User: The target is a YCII-related domain-containing protein from Pseudomonadota: MWRHDVKTVVILTLKTGASGEALARLSAQETEAVWQGFATGCVRAAYGLLEGAGAVLELETATAEEAARYVDSLPYVAQGLLDVRRCALKPFSGFAMLTK

The starting design is an antibody Fv, numbered sequentially along each chain: VH: QVQLVQSGAEVKKPGSSVKVSCKASGGTFSYSLIHWVRQAPGQGLEWIGRIFPLIDFTNYNQKFKGRATITADKSTSTAYMELSSLRSEDTAVYYCARRDFDGDKDSEYWGQGTLVTVSS VL: QIQLTQSPSSLSASVGDRVTITCSASSSSDDFYWYQQKPGKAPKAWIYYVSNLFSGVPSRFSGSGSGTDYTLTISSLQPEDFATYYCQQDYDDIVTFGGGTKVEIK

Modelled complex:
Amino acid sequence: MWRHDVKTVVILTLKTGASGEALARLSAQETEAVWQGFATGCVRAAYGLLEGAGAVLELETATAEEAARYVDSLPYVAQGLLDVRRCALKPFSGFAMLTK
Amino acid sequence: QVQLVQSGAEVKKPGSSVKVSCKASGGTFSYSLIHWVRQAPGQGLEWIGRIFPLIDFTNYNQKFKGRATITADKSTSTAYMELSSLRSEDTAVYYCARRDFDGDKDSEYWGQGTLVTVSS
Amino acid sequence: QIQLTQSPSSLSASVGDRVTITCSASSSSDDFYWYQQKPGKAPKAWIYYVSNLFSGVPSRFSGSGSGTDYTLTISSLQPEDFATYYCQQDYDDIVTFGGGTKVEIK
């Protein structure tokens, strides 16, 4: 039996009052942390929000707790600069109606 | 080697707008913090606002809120400051300044300034 | 609301003098900087985070401070140090400059 990975969408938005200097100072470290997430296979996609300051990450991890630990370790999150919303996902159930 | 090249001097009428450009060469423009600062003749320094280009995050001096717009074009490494509804008291040299955060130490670079003259 | 009161507004000094410039802030923040500006030139960043010298700044310059009171000290004034000095603070994403201190030759 192969492991059953958890897919999680993480929405990261800039907290009201986040320091612009802190964002700039940590930006290289934040970028590196996301890049390392791609290298380990944890991060499957990363996007910036079209409007507003924020990002969306698509994660695949063995457990939801592993996804949470990765997100909590991000420099911006660890410094309290972002609001975090995590959505653990299941397959879209409506596709079961498409039988051939 | 980082250099900041600003657009040339401008003469404007009251009520008009001006847009000053600041083109950075070298370095990692998107990861920099870009400030706009002005200095009226014989006066001190006055902060207008700043942008973090990576995420287009801006902050403004409340004095200029509603009149100043700071933007950045990451593809051309150019920051812009637009000031609308110009008055004679807006006559000043306008500077861009770029702050870089290189691990252990900060670096900061200034453009040569752009004289904007607002005359009736 | 951030206010920076810089003292003195001007001073006259001789080469070799010890010079101290003060800046009182209405708020405490380690995001505190000093700038040097010579006539007709853009400002130069001088000190960051209260006490760290930018590259190329001579070691005769030092910055100190805590709470709301900050100082720039020149231990032995040199001819090239005659300039106007500005303090700057970033507090709650608002940047404020002091009024400047003009250091003149006596």

How does it sit?

Reply: It lies against a target helix. VH Y31, L33, F52, F57 and F101 cover the target's stretch from G20 to T31. Target E21 pairs with VH R99 and hydrogen-bonds to VL Y33 and Y49, with the like-charged VH D106, VL D31 and VL D90 nearby. All structures and binding changes here are computed, and none has been confirmed by measurement.

User: What does VH L33K+N59E do?

Reply: VH L33 rests against target E21 and A24, while VH N59 grazes target G20. Predicted binding is far weaker. The model cannot place this variant reliably, and either new charge could be responsible.

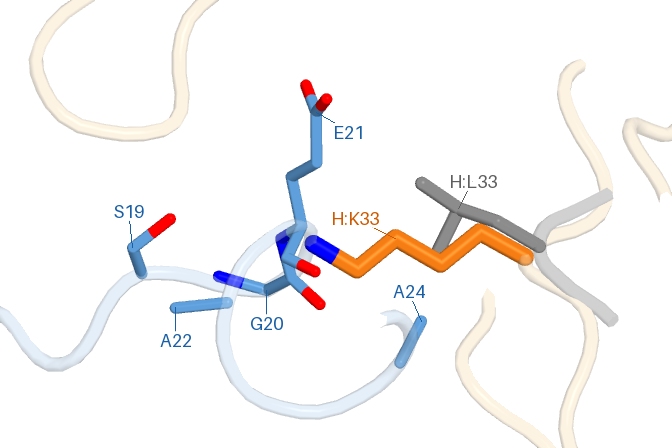
VH L33K laid onto the earlier pose near target E21 and A24, with the old side chain gray, the new one orange and target residues blue. The close-ups each come from a single predicted structure, whose polar contacts are dashed; the discussion ignores those that don't recur across predictions.

User: And VH F52W?

Reply: VH F52 lies across target L23, A24 and S27. The variant is much less likely to bind, by the model. No dependable pose emerges, perhaps because the larger indole cannot fit against the helix.

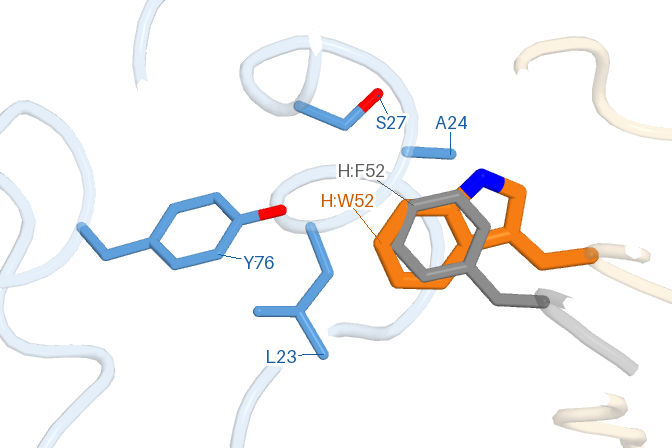
VH F52W beside target L23, A24, S27 and Y76.

User: What about VH Y31H?

Reply: VH Y31 contacts target S27 and A28 and hydrogen-bonds to T31. Predicted binding is stronger, and this becomes the running best. Histidine keeps only the S27 contact, so contacts do not explain the gain; a compact polar ring may suit this spot.

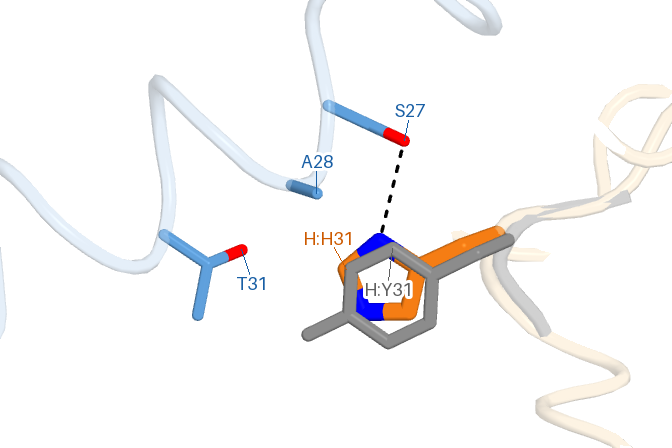
VH Y31H beside target S27, A28 and T31.

User: From there, VH D106V?

Reply: VH D106 forms a salt bridge with target R25. Predicted binding is about the same, so the running best stands. Valine makes no lasting contact, and VL Y49 stops leaning on R25. The bridge seems to bring little net benefit.

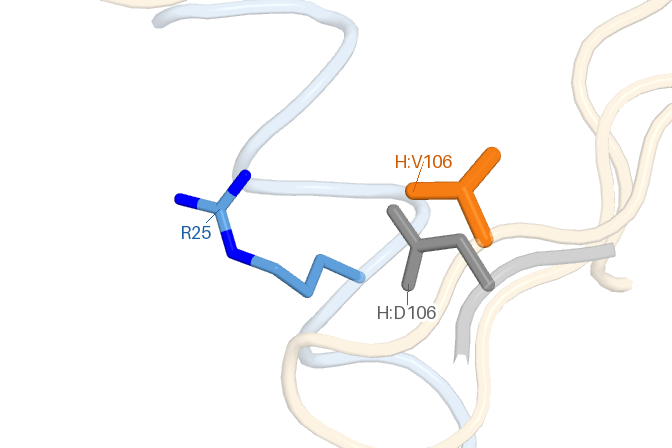
VH D106V near target R25.

User: How does VH F101E + VL Y49K fare?

Reply: VH F101 covers target E21, A24 and R25, and VL Y49 hydrogen-bonds to E21 and R25. Predicted binding is far weaker, with no reliable pose. Losing both rings and putting an acid near E21 could each contribute.

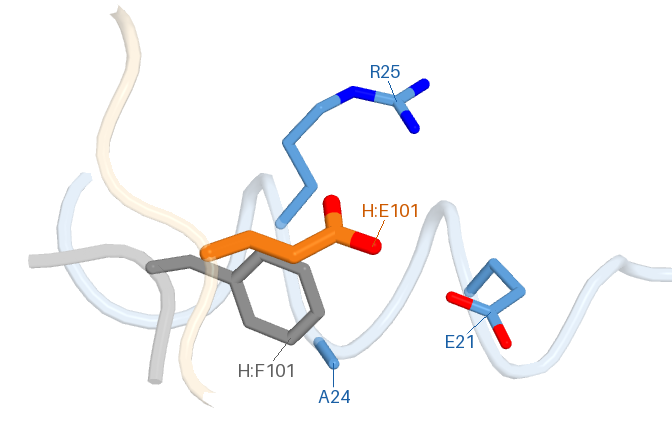
VH F101E beside target E21, A24 and R25.

User: And VH H31L+F101W?

Reply: VH H31 touches target S27, and VH F101 spans target E21, A24 and R25. The model makes binding much less likely. Leucine only brushes A24 and S27, while tryptophan keeps the phenylalanine's partners. Elsewhere, VH F57 loses target L23, VH D106 its salt bridge, and VL Y33 its bond to target E21. The bigger ring may shift the interface, though neither substitution is isolated.

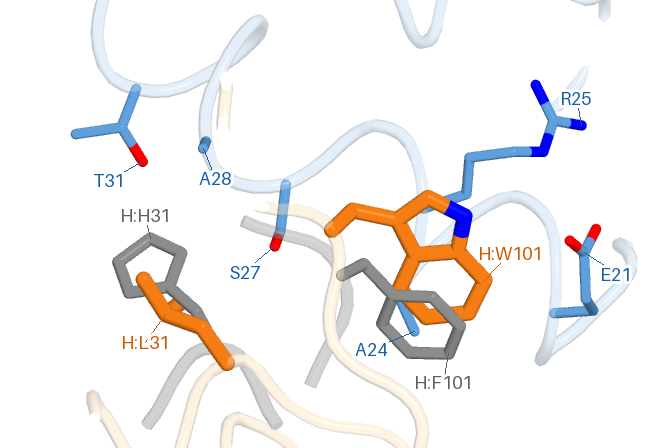
VH H31L+F101W with target E21, A24, R25 and S27.

User: What does VH K105D change?

Reply: VH K105, in CDR-H3, has no persistent target contact. Predicted binding is essentially unchanged, and lysine stays. Aspartate finds no partner either, which probably explains why the charge reversal is tolerated.

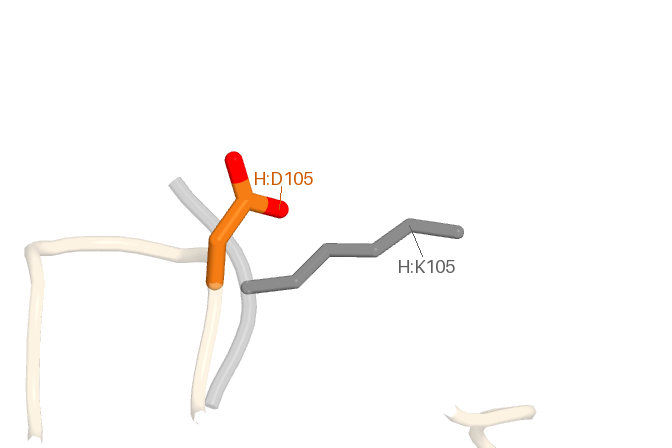
VH K105D, with no target residue close enough to draw.

User: What about VH H31K?

Reply: VH H31 sits against target S27. With lysine, predicted binding is weaker. It merely skims target A24 and S27, and VH L33 moves from target A24 to G20. A flexible charged chain may seat CDR-H1 less well than histidine does.

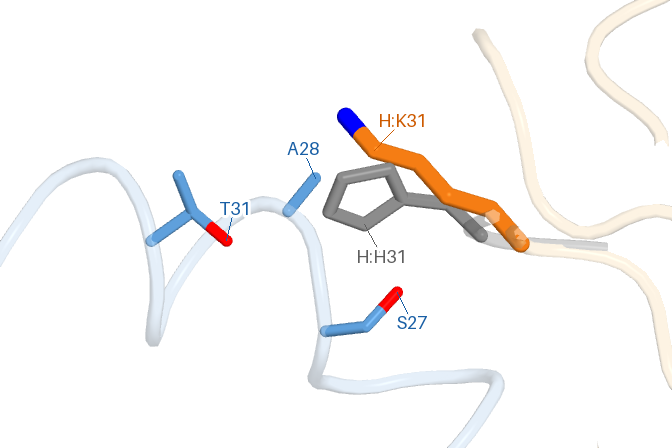
VH H31K near target S27, A28 and T31.

User: And VH D106F?

Reply: This replaces the salt-bridge partner of target R25. The variant is less likely to bind, by the model. Phenylalanine finds no stable contact. Since valine gives up the same bridge without a net penalty, the ring's bulk is the likelier cause.

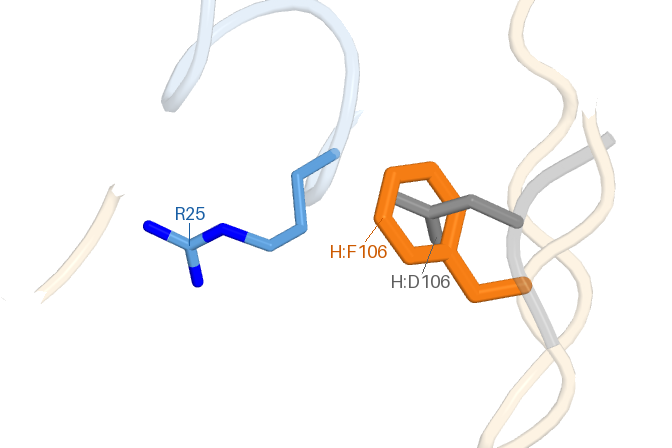
VH D106F near target R25.

User: What happens with VH L33K alone?

Reply: VH L33 meets target E21 and A24. Predicted binding is far weaker, and the model settles on no pose, so this substitution is damaging even without VH N59E. Although E21 is acidic, burying a charge in this nonpolar contact probably costs more than pairing could repay.

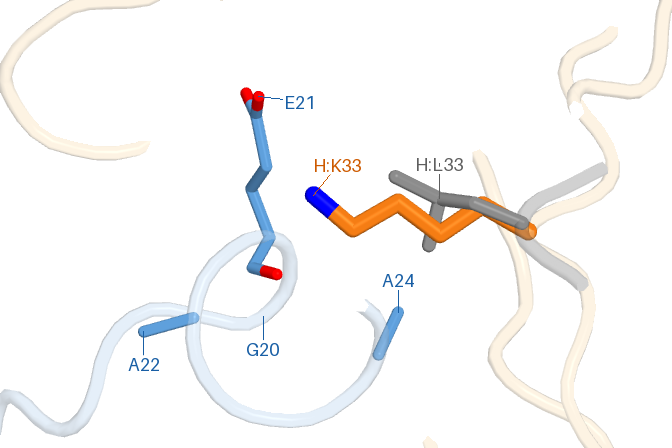
VH L33K laid onto the earlier pose near target G20, E21 and A24.

User: How about VH H31W + VL Y49E?

Reply: VH H31 contacts target S27, and VL Y49 bonds to target E21 and R25. Binding becomes much less likely in the model. Tryptophan still touches S27, and glutamate forms a salt bridge with R25. Another acid near E21 may outweigh that bridge, but the tryptophan could also be responsible.

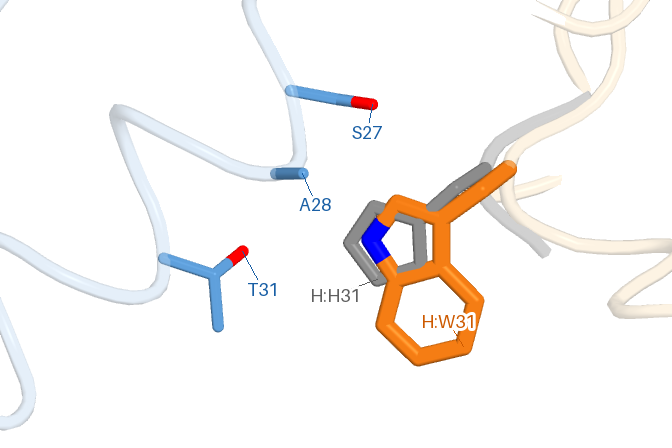
VH H31W beside target S27, A28 and T31.

User: And VH I55L+D106V?

Reply: VH I55 just reaches target L23 and A53, while VH D106 pairs with target R25. Predicted binding is stronger, and both substitutions join the running best. Leucine nestles against L23, valine has no steady partner, and VL Y49 again stops leaning on R25. Because VH D106V alone is neutral, leucine's closer hydrophobic fit probably supplies the gain.

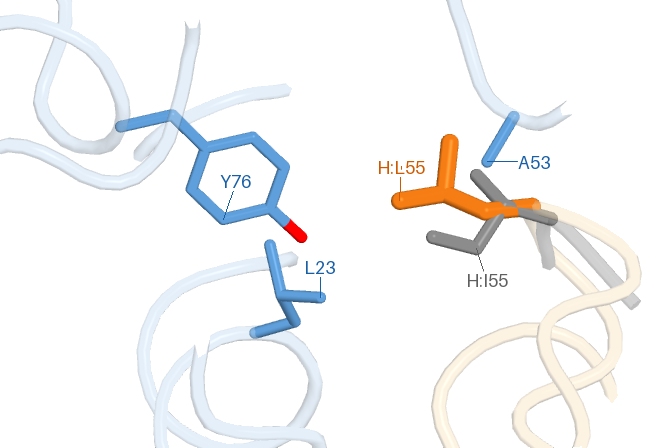
VH I55L beside target L23, A53 and Y76.

User: On that design, what does VH F101T+D104L do?

Reply: VH F101 lies over target E21, A24 and R25, and VH D104 grazes R25. Predicted binding is far weaker. Threonine reaches only R25, and leucine holds no contact. Target E21 loses its bridge to VH R99, its bond to VL Y33 and its packing with VL Y49. The phenyl ring may brace that network, though the substitutions cannot be separated.

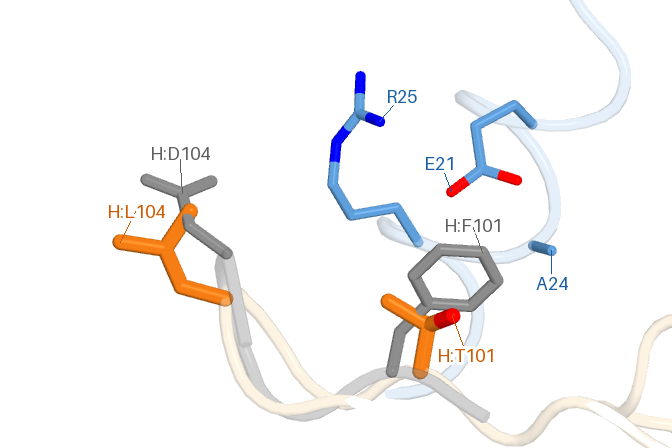
VH F101T+D104L with target E21, A24 and R25.

User: What about VH L33I+F57I?

Reply: VH L33 now touches target G20, E21 and A24, and VH F57 covers target L14, G20 and L23. By the model, this variant is less likely to bind. VH I33 retains only A24, and VH I57 scarcely reaches L14 and L23. VL Y49 and D93 also lose packing against target E21 and S19, respectively. Shape and reach apparently matter beyond hydrophobicity.

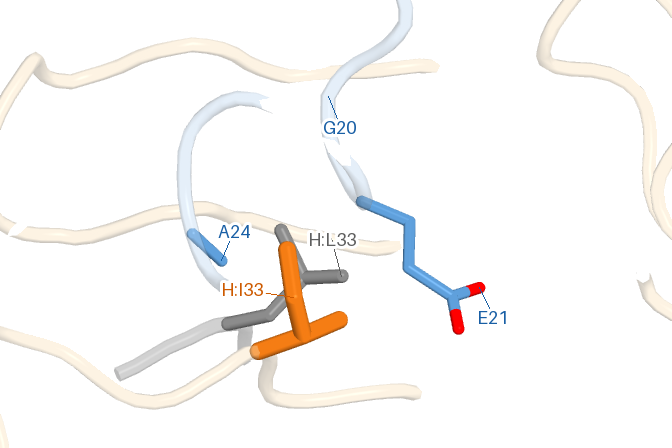
VH L33I beside target G20, E21 and A24.

User: And the reversal, VH H31Y?

Reply: VH H31 rests on target S27. Restoring tyrosine makes predicted binding weaker, even though it regains target A28 and the hydrogen bond to T31. This matches the earlier preference for histidine, which contacts alone do not explain.

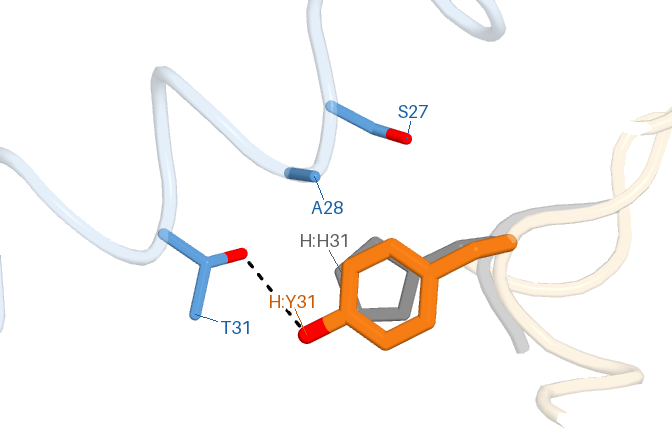
VH H31Y beside target S27, A28 and T31.

User: How does VH L55D fare?

Reply: VH L55 lies against target L23. The variant is much less likely to bind, by the model. Aspartate holds no contact, and VL Y49 loses its packing with target E21. A carboxylate is presumably a poor match for the hydrophobic patch at L23.

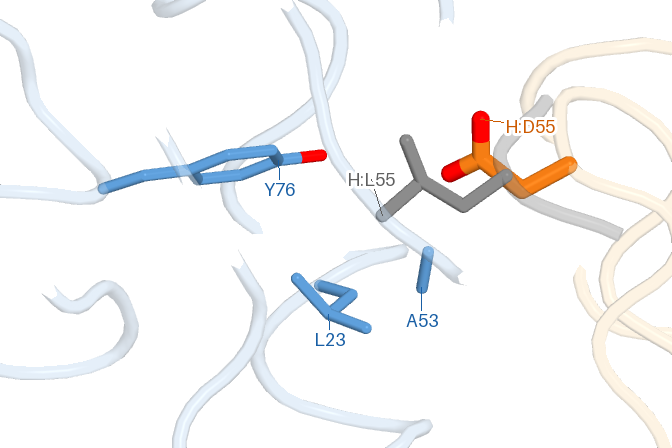
VH L55D near target L23, A53 and Y76.

User: What does VL D93N do?

Reply: VL D93 touches target S19 and hydrogen-bonds to the G20 backbone. Predicted binding is stronger, making this the running best. Asparagine keeps those contacts and adds a bond to the target's A18 backbone, plausibly because its amide can donate a hydrogen bond where aspartate cannot.

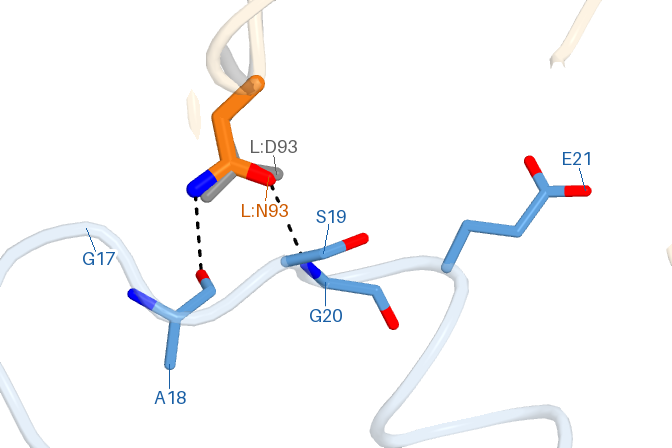
VL D93N beside target A18, S19 and G20.

User: And VH R50T?

Reply: VH R50 only brushes target G20 and E21. Predicted binding is weaker, so arginine stays. Threonine makes no lasting contact, VH L33 picks up G20, and VL Y49 loses its packing with E21. Arginine's charge may help offset the acids gathered there.

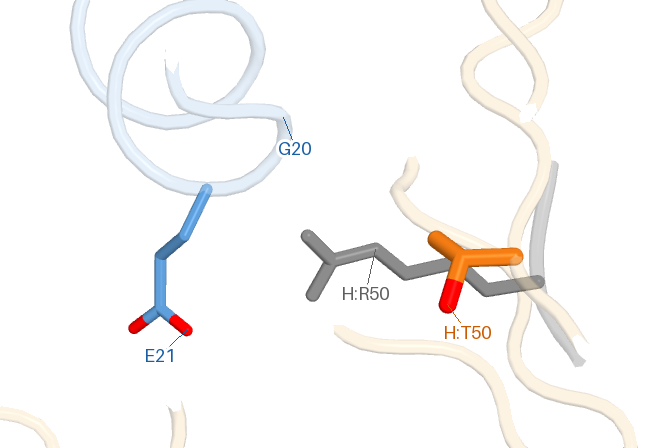
VH R50T near target G20 and E21.

User: Which design is best overall?

Reply: It carries VH Y31H+I55L+D106V and VL D93N, with a confidently modelled interface and far stronger predicted binding than the start. Its sequence is: VH: QVQLVQSGAEVKKPGSSVKVSCKASGGTFSHSLIHWVRQAPGQGLEWIGRIFPLLDFTNYNQKFKGRATITADKSTSTAYMELSSLRSEDTAVYYCARRDFDGDKVSEYWGQGTLVTVSS VL: QIQLTQSPSSLSASVGDRVTITCSASSSSDDFYWYQQKPGKAPKAWIYYVSNLFSGVPSRFSGSGSGTDYTLTISSLQPEDFATYYCQQDYDNIVTFGGGTKVEIK

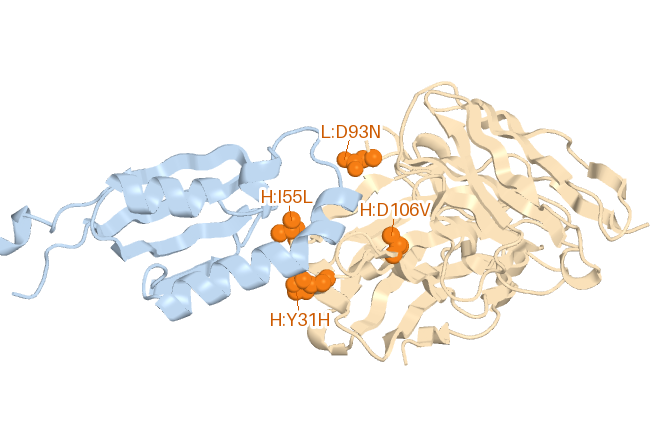
The whole final complex, with the target pale blue, the binder pale orange and side chains that differ from the start as orange spheres.

User: What does this target want from a binder?

Reply: The predictions favor a closely fitted nonpolar surface against the helix around target L23 and A24: leucines at VH 33 and 55, and phenylalanines at VH 52, 57 and 101. Around target E21, they favor keeping the VH R99 salt bridge, the hydrogen bonds from VL Y33 and Y49, and VH R50 nearby. At the edges, they prefer histidine at VH 31 beside target S27, and asparagine at VL 93 for the target's loop backbone.

They argue against lysine at VH 31 or 33, aspartate at VH 55, tryptophan at VH 52 and phenylalanine at VH 106. Replacing VH F57, VH F101 or VL Y49 also looks risky, although that evidence comes only from paired substitutions. VH 105 tolerates a charge reversal, and the salt bridge from VH 106 to target R25 appears dispensable when valine takes that position.